Designing a nanobody against a Flavobacterium head decoration protein

The target is a head decoration protein from an unclassified Flavobacterium, and the sequence used may be just one domain of it.

Target sequence: MSRIIGSFYMKKTEDGNLQGEYTNNEQFTVSTENSVLLVAGPEPYLGEYATTWREPDKVMHARLIVSAISAKDTNTYAKYKLVWSDLNNVPIYEGEAILAEGLLIGHFVSLP

The binder is a nanobody of 112 residues.

Starting design: EVQLVESGGGLVQAGGSLRLSCVASGITVSTAWLAWYRQPPGNERDWVATIIKRYTDYADSVKGRFTVSRDNAKNTLYLQMNSLEPEDTATYYCWDIFGDIWGQGTLVTVSS

Numbering runs sequentially along each chain, not by an antibody scheme. The target site lies mostly on strands, around N34, V36 to L38, Y49 to T52, R54, V59 and H61 to R63, with L87 on a loop. The nanobody meets it with its three binding loops, CDR1, CDR2 and CDR3, and some framework residues. Every structure and binding outcome described here is computed, not measured.

Each step makes one or two substitutions in the template, meaning the best design so far, and is compared with it. Substitutions always belong to the binder.

Step 1. What happens when K53R in CDR2 is combined with F98Y in CDR3? Result: a large predicted loss. In the template, K53 hydrogen-bonds to the backbone of target L37, and F98 rests against target L38 and R63. The variant cannot be placed reliably on the target. Arginine brings a bulkier charged tip and tyrosine adds a hydroxyl, but neither can be blamed separately.

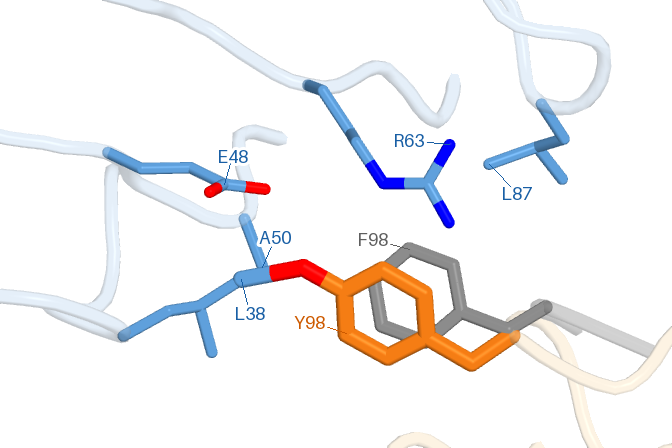
Close-up of F98Y near target L38, A50, R63 and L87, with the old side chain gray, the new one orange and target residues blue. Only one of the repeated predictions is pictured each time, with dashes for its possible hydrogen bonds; some don't hold up in repeat predictions, and the text doesn't count them.

Step 2. How does I52V, which removes one carbon from a CDR2 side chain, affect the design? Result: predicted binding is much weaker. Binder I52 lies against target V36, and with valine no dependable complex emerges. With its present neighbors, this position may need the reach of isoleucine.

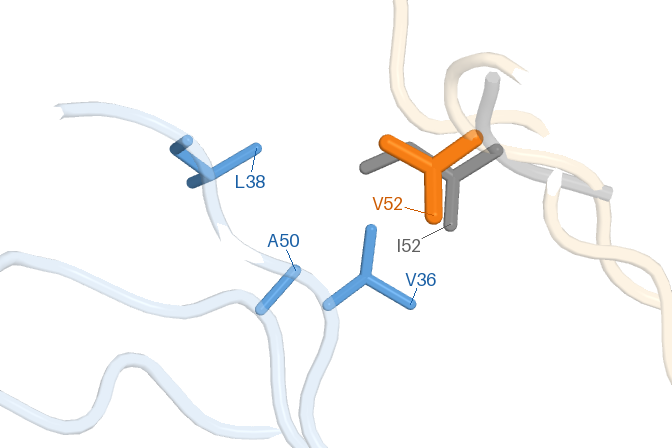
Close-up of I52V with target V36, L38 and A50.

Step 3. What does K53V do on its own? Result: it brings a large predicted loss. The template's lysine bonds to the backbone of target L37, whereas valine is short and has no side-chain donor. The variant's position is uncertain, so the missing hydrogen bond is only a likely cause.

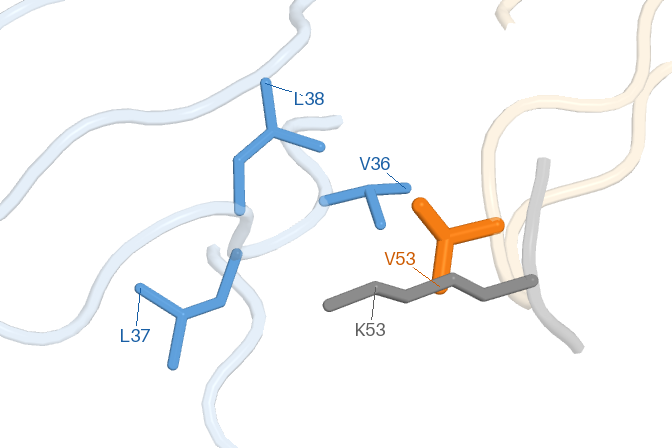
Close-up of K53V with target V36, L37 and L38.

Step 4. What follows from F98Q, a flexible amide in place of a ring? Result: predicted binding is about unchanged, and the template is kept. Glutamine gives up the packing against target L38 and only grazes target R63 and L87. Meanwhile binder T50 gains contact with target H61, which may offset the missing ring.

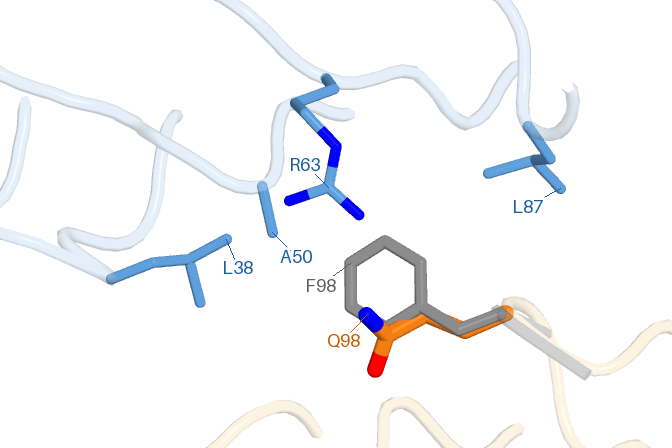
Close-up of F98Q with target L38, A50, R63 and L87.

Step 5. How does the design respond to Y55L in CDR2? Result: predicted binding falls sharply. Binder Y55 spreads across target N34, V36 and T52, while the leucine variant finds no well-defined placement. Leucine is hydrophobic too, so this patch probably calls for the breadth of a flat ring.

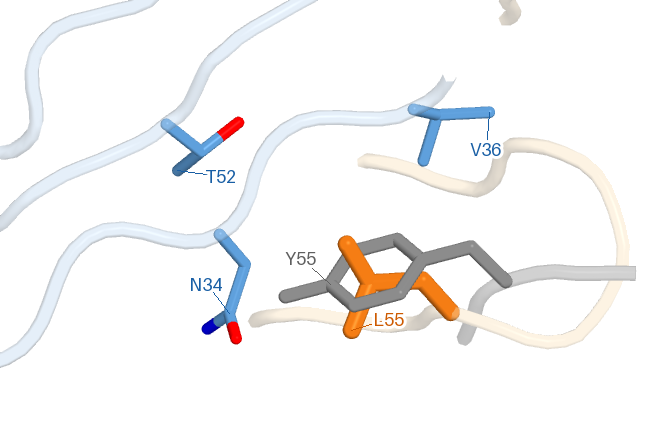
Close-up of Y55L with target N34, V36 and T52.

Step 6. And K53M, which keeps a long, unbranched side chain? Result: the predicted loss is large, and the complex is no longer modelled with confidence. Methionine approximates lysine's shape but lacks the amino group that bonds to the backbone of target L37. Length alone appears insufficient.

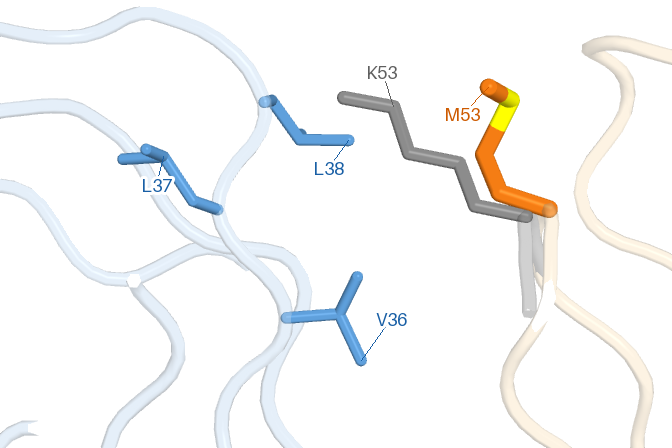
Close-up of K53M, laid onto the earlier design's pose, with target V36, L37 and L38.

Step 7. What comes of shortening a CDR3 side chain with I97V? Result: a large predicted gain, and this design becomes the template. Valine touches target H61 and L87, just as isoleucine does, so the contacts do not explain the improvement. The smaller branched side chain may simply sit more comfortably between them.

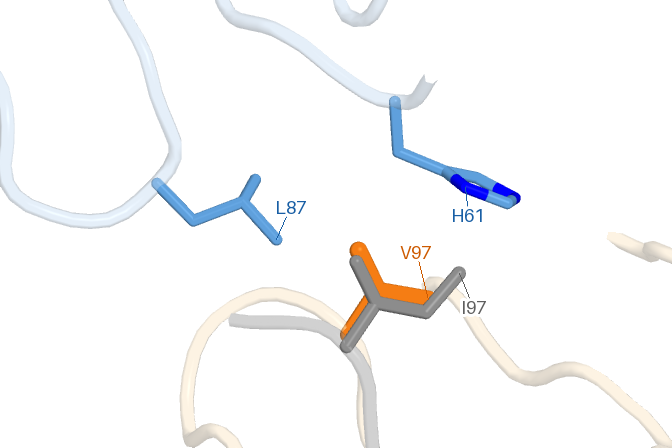
Close-up of I97V with target H61 and L87.

Step 8. What is the effect of Y58H in CDR2? Result: there is no appreciable predicted change, and Y58 stays. Both residues hydrogen-bond to target R54 through the backbone. Such a bond depends little on side-chain identity, which probably explains the tolerance.

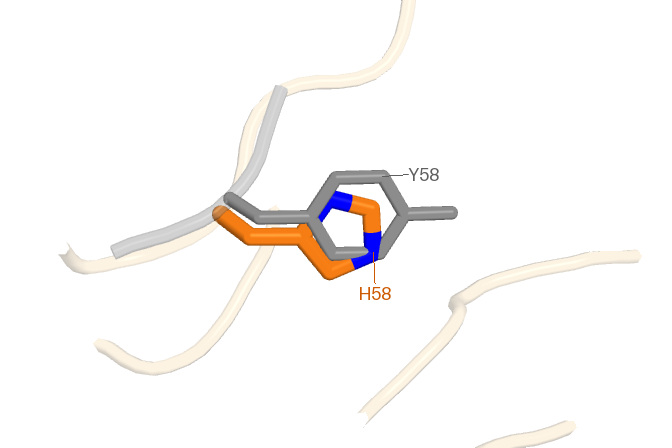
Close-up of Y58H, with no target residue near enough to be drawn.

Step 9. How do K53I and Y55N fare together? Result: predicted binding is far weaker. In this template K53 leans on target V36 as well as bonding to the L37 backbone, and Y55 covers target N34, V36 and T52. The variant, which has no trustworthy placement, lacks both the amino group and the ring. Steps 3, 5 and 6 suggest that either loss could be enough.

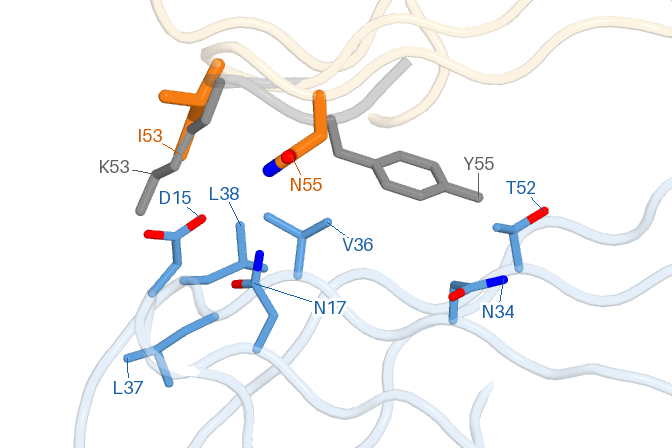
Close-up of K53I and Y55N, laid onto the earlier design's pose, with target N34, V36, L37 and T52.

Step 10. What happens with I52S, which puts a small polar residue in CDR2? Result: a large predicted loss follows. Isoleucine supplies a nonpolar partner for target V36, a role that serine is poorly suited to fill. That is a plausible cause, although the variant's binding arrangement is unresolved.

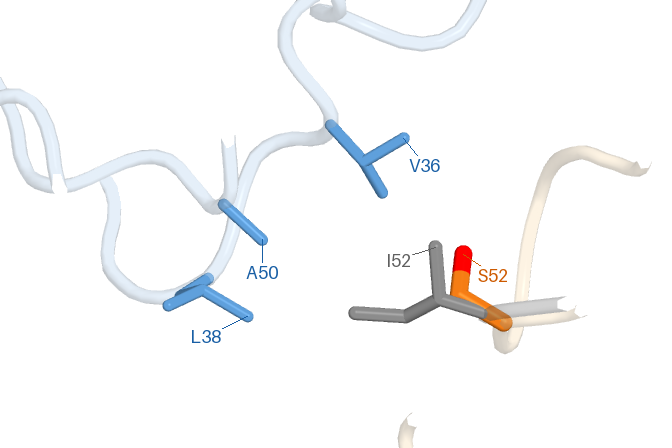
Close-up of I52S, laid onto the earlier design's pose, with target V36, L38 and A50.

Step 11. What does W33F, a change of ring in CDR1, do? Result: predicted binding is stronger, and the substitution joins the template. Tryptophan touches target A50, T51, H61 and A62, while phenylalanine keeps only A50 and H61. Around it, binder Y37 now meets target H61, binder I52 reaches target A50, and binder Y55 hydrogen-bonds to target N34. Binder V97 and F98 both lose touch with target L87. The smaller ring seems to let its neighbors settle differently, so a residue's own contacts are only part of its effect.

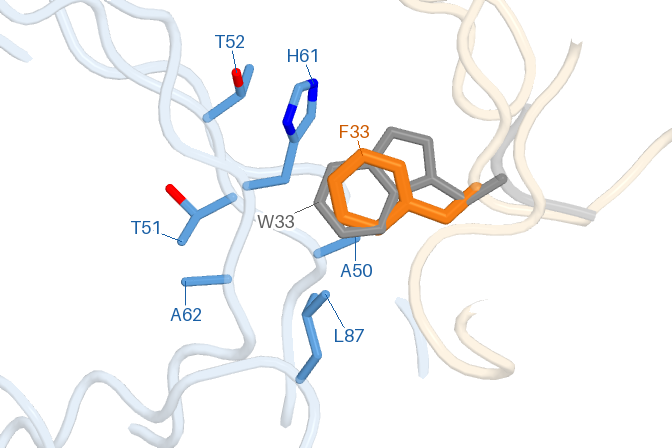
Close-up of W33F with target A50, T51, H61 and A62.

Step 12. What if I52V is paired with Y55W? Result: a predicted gain, and both substitutions are carried forward. Binder residue 52 keeps its contact with target V36 but lets go of A50. Tryptophan covers target N34, V36 and T52, without tyrosine's hydrogen bond to N34. Since I52V alone does badly in step 2, the larger ring may compensate for the shorter valine. However, the template has also changed at positions 33 and 97, and neither new substitution can take sole credit.

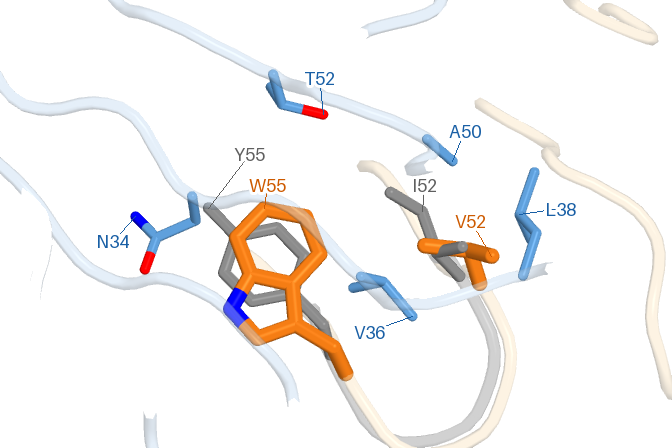
Close-up of I52V and Y55W with target N34, V36, A50 and T52.

Step 13. How does the template take D57L in CDR2 together with F98L? Result: predicted binding drops steeply. Binder D57 forms a salt bridge with target R54, whereas leucine only brushes target T52 and R54. Binder F98 by now nestles against target L38, A50, A62 and R63, of which leucine retains just R63. Binder V52 picks up target A50, evidently too little to compensate. The lost charge pair and the lost packing may both matter.

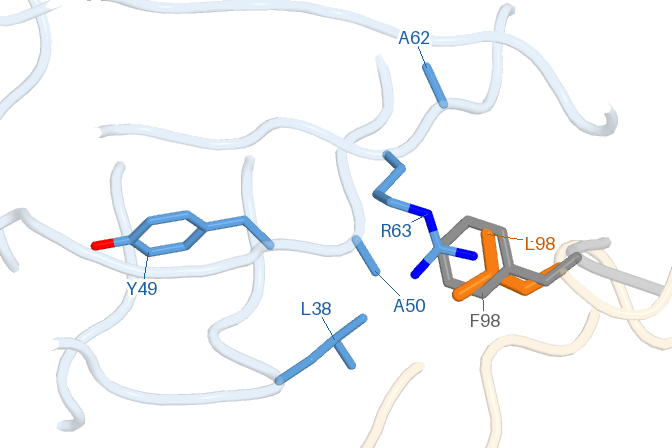
Close-up of F98L with target L38, A50, A62 and R63.

Step 14. What follows when F33W and W55Y restore the starting rings? Result: a large predicted loss. The template's F33 contacts target A50 and H61, and its W55 contacts target N34, V36 and T52, but the variant's docking is unreliable. As in step 2, the binder has V52 alongside W33 and Y55. This suggests that V52 depends on F33, W55 or both.

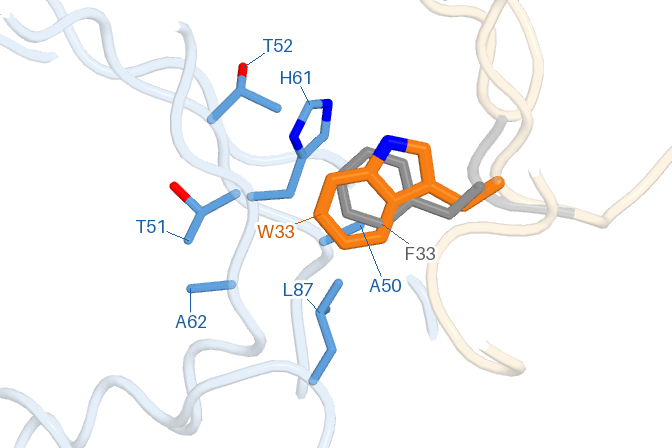
Close-up of F33W with target A50, T51, H61 and A62.

Step 15. What do W95Q and V97N do in CDR3? Result: predicted binding is much weaker, with no convincing model of the complex. Binder W95 lies against target H61 and L87, and binder V97 against H61. Polar amides probably replace this nonpolar cover poorly, though their separate effects are unknown.

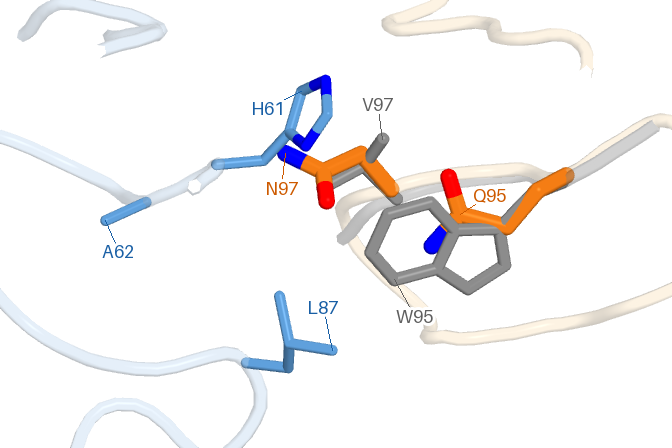
Close-up of W95Q and V97N, laid onto the earlier design's pose, with target H61, A62 and L87.

Step 16. How does F33I, a branched side chain in place of the ring, compare? Result: the predicted loss is large. Phenylalanine sits against target A50 and H61, while the isoleucine variant cannot be positioned with any certainty. Both phenylalanine and tryptophan can support a complex, so a flat aromatic face seems to matter here.

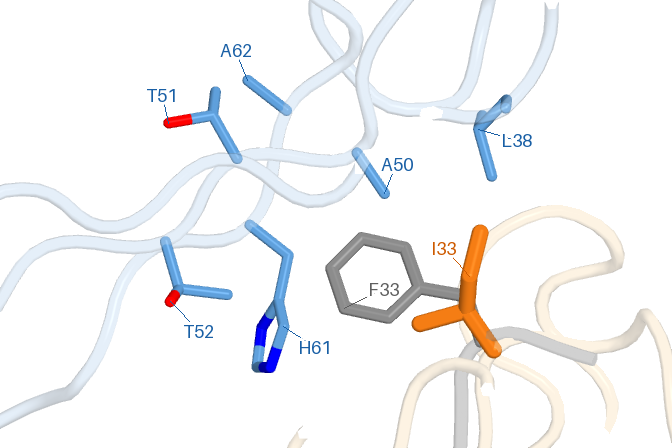
Close-up of F33I with target A50, T51, H61 and A62.

Step 17. What happens when F98G removes a side chain altogether? Result: predicted binding weakens greatly. The ring's contacts with target L38, A50, A62 and R63 disappear, leaving only a glancing touch on L87. Glycine probably leaves this patch uncovered and may also loosen CDR3.

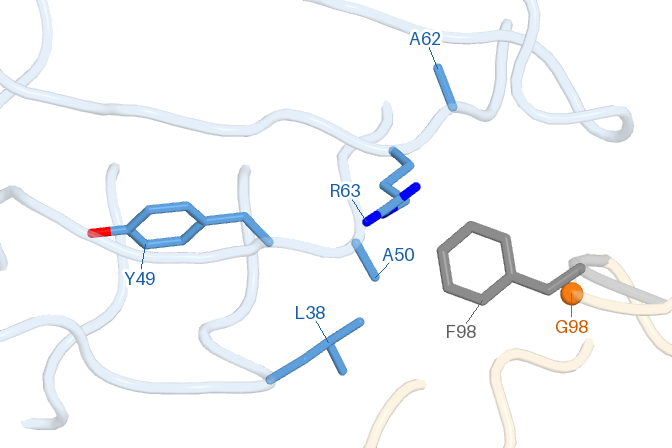
Close-up of F98G with target L38, A50, A62 and R63.

Step 18. And F98S, with a short polar side chain at the same place? Result: this too is a large predicted loss. Serine gives up the same contacts and only skims target L87. Because it is less flexible than glycine, missing bulk is the likelier shared cause. The neutral outcome of F98Q in step 4 may reflect glutamine's greater length, or an earlier template in which the ring has fewer partners.

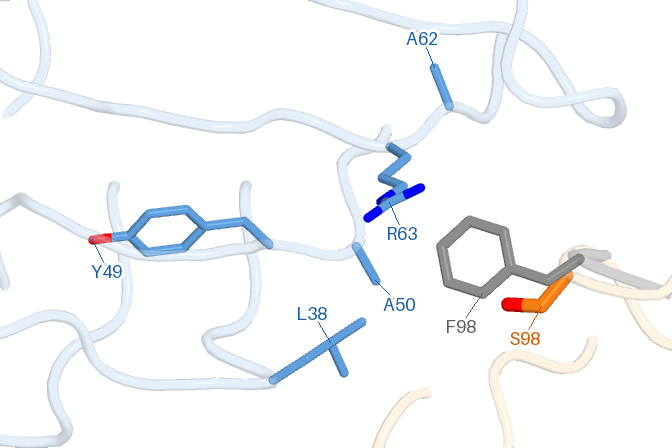
Close-up of F98S with target L38, A50, A62 and R63.

The best design overall comes from step 12 and carries W33F, I52V, Y55W and I97V. Its interface is modelled with confidence, and its predicted binding is far stronger than that of the starting design.

Final design: EVQLVESGGGLVQAGGSLRLSCVASGITVSTAFLAWYRQPPGNERDWVATIVKRWTDYADSVKGRFTVSRDNAKNTLYLQMNSLEPEDTATYYCWDVFGDIWGQGTLVTVSS

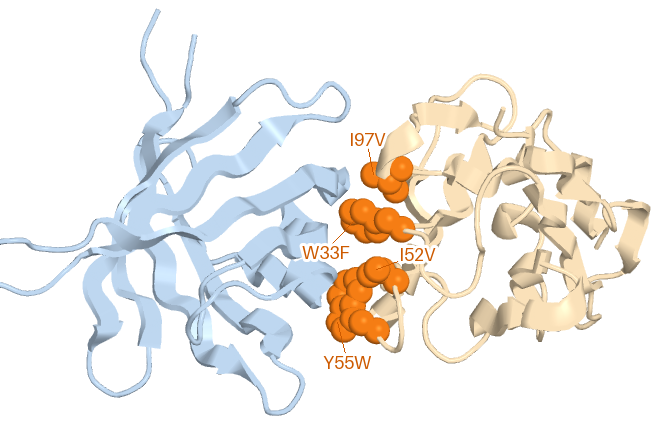
The whole final complex, with the target pale blue, the binder pale orange and side chains that differ from the start as orange spheres.

What does this target want from a binder? The predictions favor closely fitted aromatic and other nonpolar side chains across its strands. Target A50 and H61 suit a ring at binder position 33, preferably phenylalanine. H61 also receives binder W95, which extends to target L87, and a compact valine at position 97. Target L38, A50, A62 and R63 are best served by phenylalanine at binder position 98. Around target V36, the favored combination is a branched nonpolar residue at binder position 52 and a broad ring at 55, with V52 succeeding only in the design that also has F33 and W55.

Among the polar contacts, the predictions favor keeping binder K53 for its bond to the target L37 backbone. Binder D57 and D60 form salt bridges with target R54, although neither is tested alone, and binder position 58 accepts either tyrosine or histidine. The changes to avoid are nonpolar replacements for K53, nonaromatic residues at 33 or 55, serine at 52, very small residues at 98, and polar amides at 95 and 97 together.